User: The target is a DUF6593 domain-containing protein from Ceratobasidium sp. AG-Ba: MTAFVLSKDCPTDATLSYEDGRPAYIVESNGKLIGKTTVISRADGEELAKLRWRALHEHEVEIGGNEMKLSGLMPKKSTFSSDRLFKNSSGEEFRWKMRSSKVQCTSVASDSDIATYHSSCMGIIGKKHPAYIDIADQGLKDQDLIVITCLIMAALQQDQTNASAAAMSSASSNVAAISS

The starting design is a 64-residue minibinder: NNKSMKEQVREFLESLKELFEKKGKSDAYDELMEELEEVEETDPVMLTNSMKFLKEVKKVLEAQ

The predicted pose of the binder on its target:
């Protein structure tokens, strides 16, 4: 199992480091409220993915020079589900699920745990820890893709949580961002 | 009035231009116009969601 510690619990703007502190991935967003983009790179500077966050239409992702709608990479399981599916280069299928304070990835074929994004904890109920991603050994052959899809799922989850917390007026997070 | 759904959304957003400018949000208006032009005319779910979103934005900006 390999773990990456986030420099802050912000999946769109953080450095991901190995447990020994060596940087592994850099995640940077522009400062725009609308037209936000997020770039995910390896620590050596190689760009792996670019996300375009959209208010009026489906988000977009660019991987390996291929630009697509988010559902092209990670289709929803159904219209009413927050679960998303993705495939690796050999056609193996994986499922991301949203849970309380985490998102979890499993293999569809084996139902094995592959990866988890753990939100930070201040230690009030559980042990204090930073946000981190763990990836099981069987997921390491797809590490970059799993990190990319994990950060996307964590961002979507945090957006839903923020919209709910701000929804004393039922506003989405994008509406709340415009109002700030 | 047989305007397409996308044209109805575009006209609504255009009607908010002065409100966005008054509130110092002209950049956000420009970005929303660019996004709307990318929405497919044949995607009624996305266009309905866009209209709902823009109506909420109007309410929020008017309350500032």
């Amino acid at each position: 199992m390999t773990a990456f510690v986030l420099s802050k619990d912000c999946p769109t703007d953080a450095t991901l480091s190995y447990e020994d502190g060596r940087p592994a991935y850099i995640v940077e967003s522009n400062g725009k409220l609308i037209g936000k983009t997020t770039v995910i790179s390896r620590a050596d500077g190689e760009e792996l993915a670019k996300l375009r966050w959209r208010a009026l239409h489906e988000h977009e992702v660019e991987i390996g020079g291929n630009e697509m709608k988010l559902s092209g990479l990670m289709p929803k399981k159904s219209t009413f589900s927050s679960d998303r599916l993705f495939k690796n280069s050999s056609g193996e299928e994986f499922r991301w699920k949203m849970r309380s304070s985490k998102v979890q990835c499993t293999s569809v074929a084996s139902d094995s745990d592959i990866a988890t994004y753990h939100s930070s904890c201040m230690g009030i109920i559980g042990k204090k820890h930073p946000a981190y991603i763990d990836i099981a050994d069987q997921g390491l052959k797809d590490q970059d893709l799993i990190v990319i899809t994990c950060l996307i799922m964590a961002a979507l989850q945090q957006d839903q949580t923020n919209a709910s917390a701000a929804a004393m007026s039922s506003a989405s997070s994008n509406v709340a961002a415009i109002s700030s | 009035n047989n305007k397409s759904m996308k044209e109805q959304v575009r006209e609504f957003l255009e009607s908010l231009k002065e409100l966005f400018e008054k509130k110092g949000k002209s950049d956000a208006y420009d970005e929303l116009m660019e996004e709307l032009e990318e929405v497919e005319e044949t995607d009624p779910v996305m266009l309905t969601n866009s209209m709902k979103f823009l109506k909420e934005v109007k309410k929020v900006l008017e309350a500032q």

Where do they meet?

Advisor: All structures and binding effects here are computed, not measured. The binder's second and third helices face target loop residues K32, I34 and R54 to H57, plus a target helix carrying N174, V175 and I178.

User: If E35A and E56D go into the binder, is the complex more or less stable?

Advisor: Much less stable, by prediction. Binder E35, on helix 2, lies against target R54 to H57 and hydrogen-bonds to the backbone of A55 and L56, which alanine's side chain cannot do. Binder E56, on helix 3, only grazes target V175. The variant has no reliable pose, so blaming E35A is an inference.

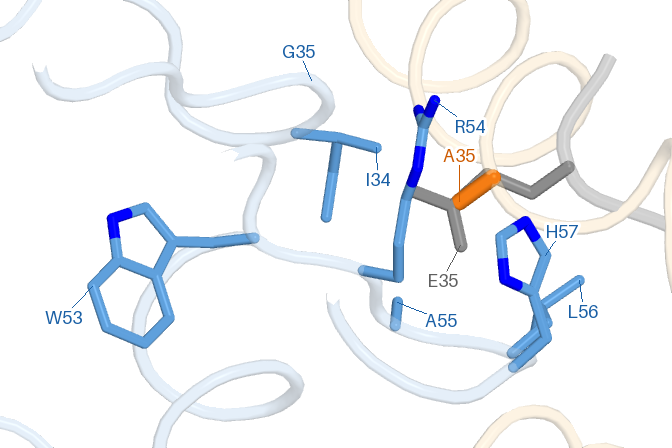
E35A is overlaid on the earlier pose near target R54 to H57, with the old side chain gray, the new orange and target residues blue. Here and below, any dashes link polar atoms that lie close in one sampled model; some don't hold up in repeat predictions, and the text doesn't count them.

User: Would a variant with L32Q and E38Q outcompete the parent, the best design so far?

Advisor: No, it is predicted to lose badly, with no dependable placement. On helix 2, binder L32 covers target I34 and L56, while E38 forms a salt bridge with target R54 and a hydrogen bond with H57. Glutamine makes the first site polar and the second uncharged, and either could hurt.

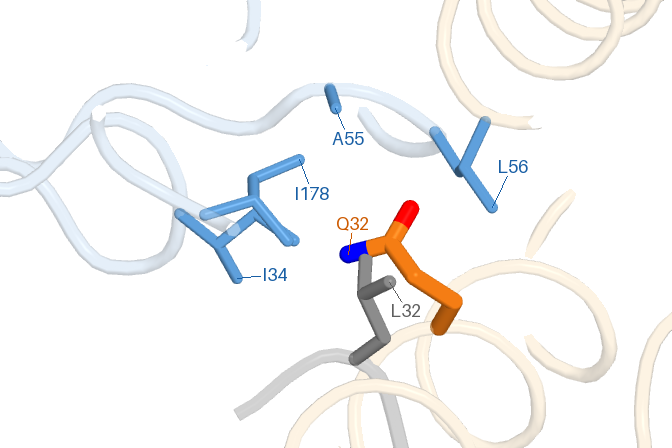
L32Q is shown beside target I34, A55 and L56.

User: Suppose E31Y, E35L, E56K and V60L are introduced. What happens to binding?

Advisor: It is expected to weaken sharply, and no clear pose emerges. Binder E31 gives up the charge that pairs with target K32, and leucine cannot supply E35's side-chain hydrogen bonds. The other edits reverse a charge and add bulk near target V175. Their effects cannot be separated.

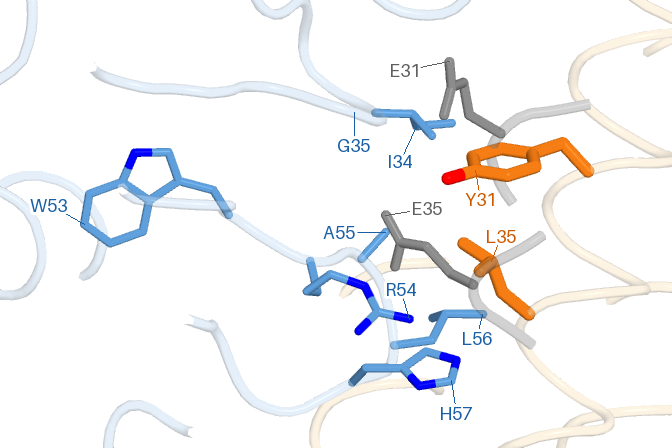
E35L and E31Y appear with target I34 and R54 to H57.

User: How stable is the complex with E35Q and L36R?

Advisor: Far less stable in the prediction, with an uncertain pose. Glutamine keeps E35's shape but swaps an acceptor oxygen for a donor group, which may suit the target backbone poorly. Binder L36 skims target L56, so arginine also brings charge beside a hydrophobic residue.

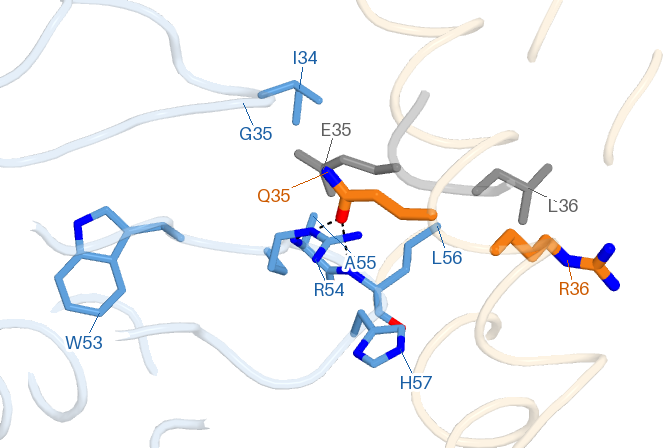
E35Q and L36R are drawn near target R54 to H57.

User: Could L32T with E35L beat the parent?

Advisor: No, it is predicted to fall far behind and has no trustworthy pose. Threonine offers less hydrophobic surface to target I34 and L56, and leucine again removes the carboxylate that binds the loop.

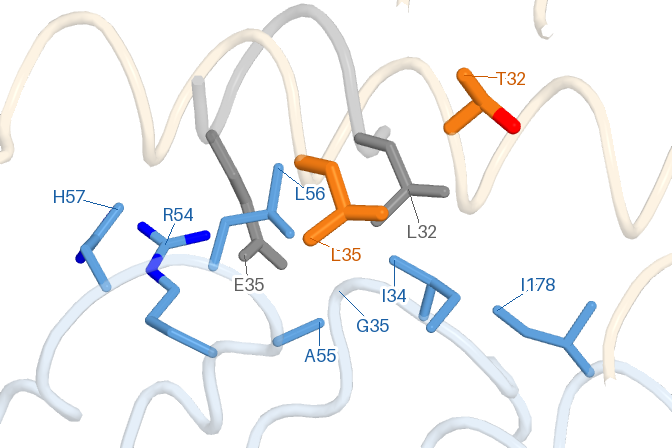
E35L and L32T are overlaid on the earlier pose by target I34, A55 and L56.

User: What do A28S, E31D, E35Y and E56M do to binding?

Advisor: It likely weakens greatly, with the placement unresolved. Binder A28 and E56 barely reach the target, aspartate shortens position 31's reach toward target K32, and tyrosine puts a ring where E35 meets the backbone. Losing E35 is a recurring suspect, though never the only edit.

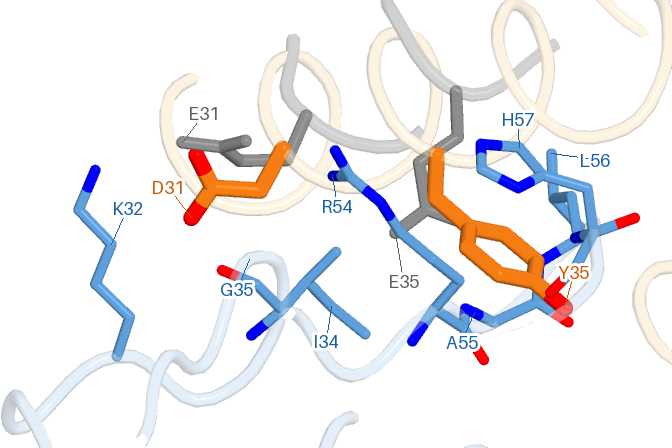
E35Y and E31D are overlaid on the earlier pose near target K32, I34 and R54 to H57.

User: With V45E and F53Y, is the complex more or less stable?

Advisor: More stable, by prediction, so this becomes the parent. Both sit on helix 3, where position 45 has no lasting target contact before or after. Y53 keeps the phenylalanine's contacts with target A55, L56, N174 and V175 but leaves I178, which binder L61 now touches. Tyrosine may suit this partly polar pocket, though neither edit is tested alone.

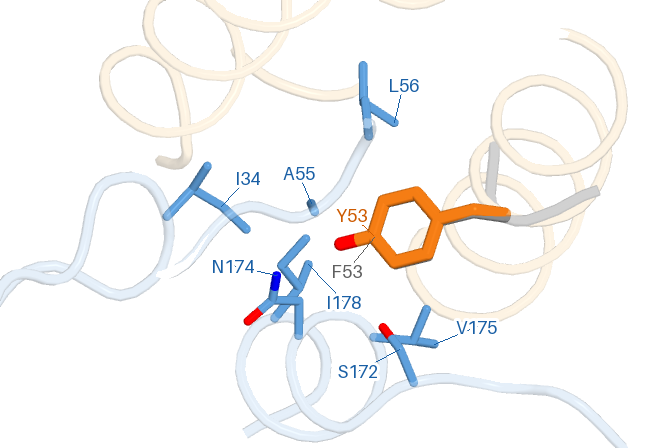
F53Y is shown among target A55, L56, N174, V175 and I178.

User: Would V39I with D43N outcompete that parent?

Advisor: No, it is predicted to lose heavily. Both lie in the binder loop after helix 2. I39 touches target L56 and H57 as valine does, and position 43 stays off the target. However, binder M46 leaves H57 and binder S50 loses its hydrogen bond to the L56 backbone, suggesting an indirect disturbance.

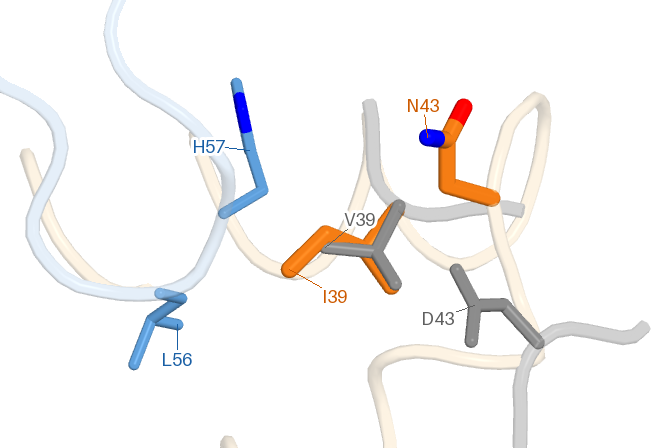
V39I and D43N appear with target L56 and H57.

User: Suppose D43N comes with E56G instead?

Advisor: Binding probably weakens. Binder position 56 trades a faint contact with target V175 for one with A171, and glycine may loosen helix 3. Binder E35 gains a salt bridge to target R54, but K25 loses its bond to target I178. The same M46 and S50 contacts vanish, which implicates the shared D43N.

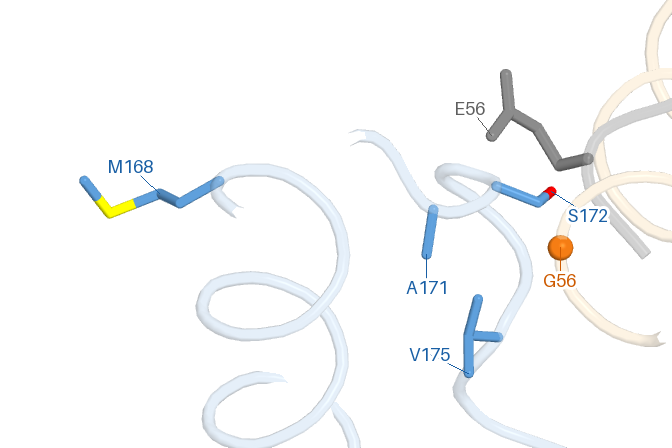
E56G is drawn near target A171 and V175.

User: Do D27E and V39I make the complex more or less stable?

Advisor: Much less stable, as modelled. The longer E27, on helix 2, just reaches target K32, and I39 retains valine's partners. These contacts do not explain the drop.

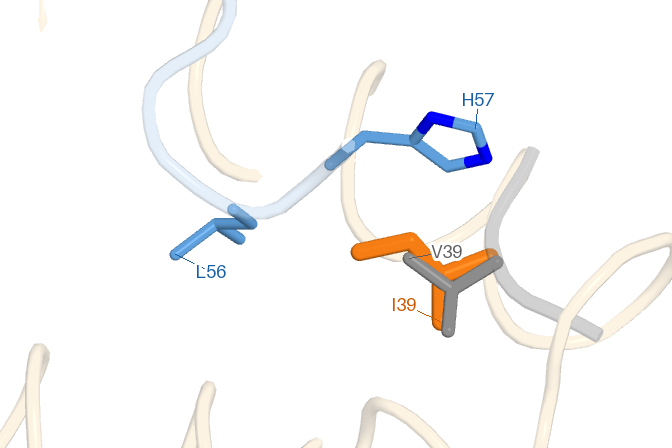
V39I is shown beside target L56 and H57.

User: Would L36V with V57L win against the parent?

Advisor: Yes, it is predicted to, and both edits carry forward. The pose shifts: binder V36 now rests against target L56, while binder L57 gives up valine's contacts with target V175 and I178. Binder E35 gains a salt bridge to R54 and hydrogen bonds with H57. That tighter fit plausibly outweighs three lost contacts, from binder K25 to I178, L32 to L56, and E38's hydrogen bond to H57.

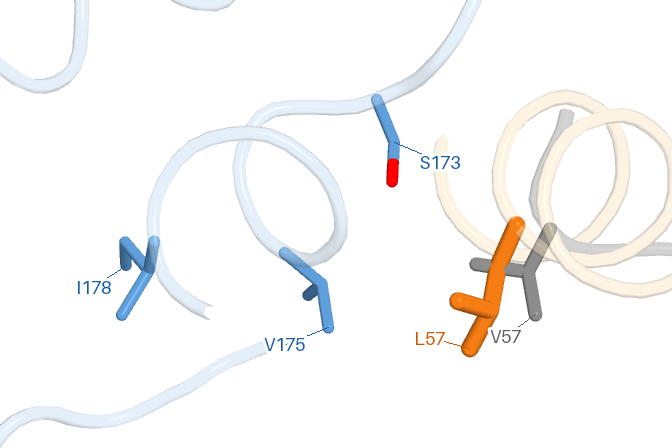
V57L appears with target V175 and I178.

User: What happens to binding with D27E and T42K?

Advisor: It is expected to weaken greatly. Binder E27 gains a salt bridge to target K32, while loop position 42 stays off the target. The binder shifts, and although L32 regains target L56 and V39's backbone bonds to H57, E35 loses its bond to the H57 backbone and M46 leaves H57. Those losses may matter more than the new charge pair.

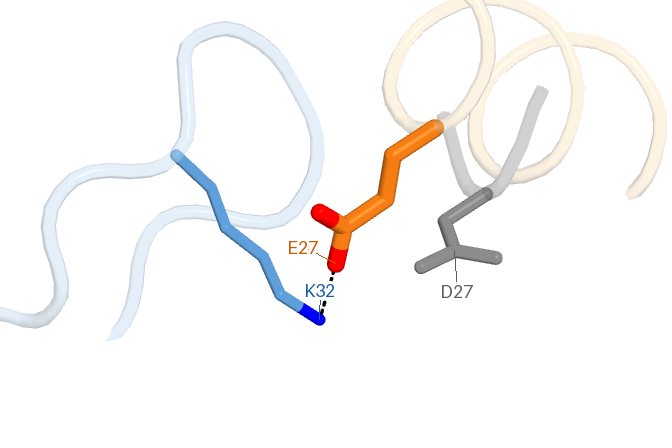
D27E is drawn beside target K32.

User: How does stability respond to A28R, E35D, E38A and K59S?

Advisor: It is predicted to fall steeply, leaving no credible pose. Aspartate keeps E35's charge but may be too short for its hydrogen bonds. Alanine removes E38's salt bridge to target R54, and arginine may crowd A28's spot against target L33 and I34. Binder K59 has no steady contact to lose.

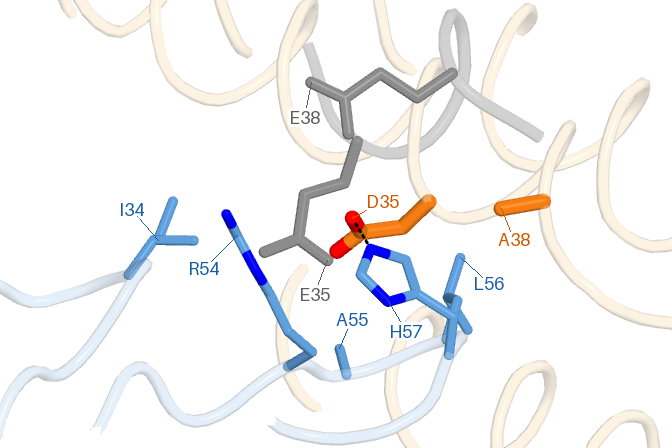
E35D and E38A are shown near target R54 to H57.

User: Would E31I, V39I, E40P and V60A together outcompete the parent?

Advisor: Yes, by prediction, making this the new parent. Binder E31 no longer pairs with target K32 in the outgoing parent, and isoleucine extends its packing from target I34 to G35, a plausible benefit. I39 brushes target L56 and H57, while positions 40 and 60 stay clear. Binder E56 gains target A171, as K25 leaves L33 and V36 leaves L56. No edit can take sole credit, but V39I is evidently tolerated here.

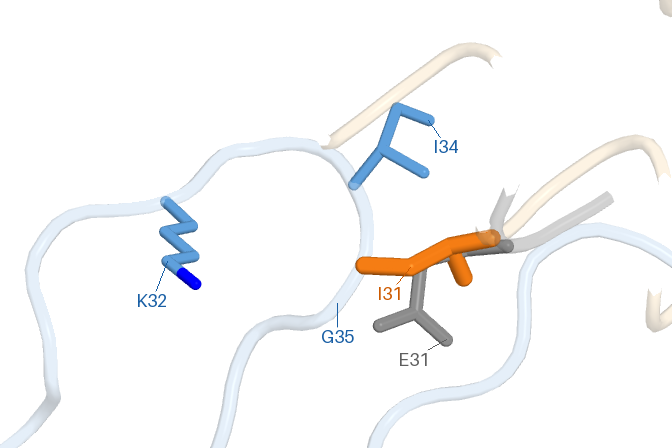
E31I appears with target K32, I34 and G35.

User: Suppose L32W and M46H are introduced?

Advisor: Binding probably weakens. Binder W32 reaches beyond target I34 to A55 and L56, and H46 keeps methionine's contact with target H57 while adding a bond to the L56 backbone. But the pose moves, costing binder A28 its contact with I34, E56 its contact with A171, and E35 its bond to the H57 backbone. The new side chains may displace a better fit.

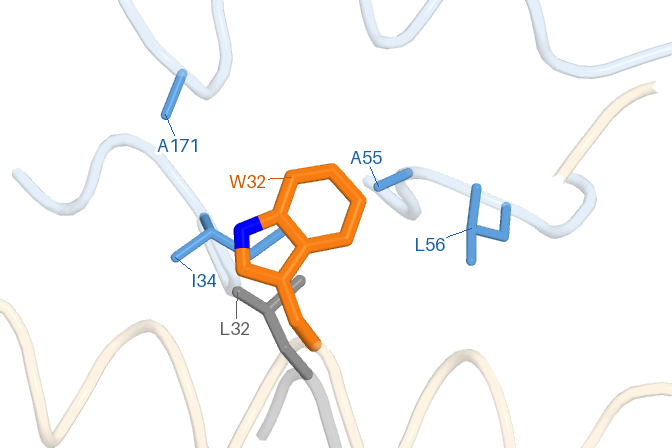
L32W is drawn among target I34, A55 and L56.

User: Which design comes out best?

Advisor: The one carrying E31I, L36V, V39I, E40P, V45E, F53Y, V57L and V60A: NNKSMKEQVREFLESLKELFEKKGKSDAYDILMEEVEEIPETDPEMLTNSMKYLKELKKALEAQ

It is predicted to bind far better than the start, with a confidently modelled interface.

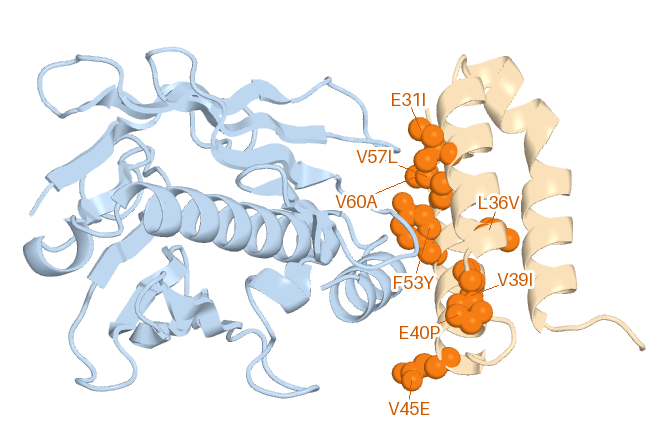
The final complex shows the target pale blue, the binder pale orange and side chains that differ from the start as orange spheres.

User: What does this target want from a binder?

Advisor: The predictions favor a glutamate at binder position 35, bonding to the target backbone from A55 to H57 and joining binder E38 in pairing with R54. Target I34 suits modest hydrophobic side chains, supplied by binder A28, I31 and L32. On helix 3, they favor M46 against target H57, a small S50 against L56, and an aromatic Y53 across A55, L56 and V175, with binder E56 touching A171.

They disfavor variants that replace E35, put polar or very bulky residues at binder position 32, or carry D27E or D43N, although all of these edits come paired with others. Extra contacts appear not to pay when they loosen the hold on the target's R54 to H57 loop.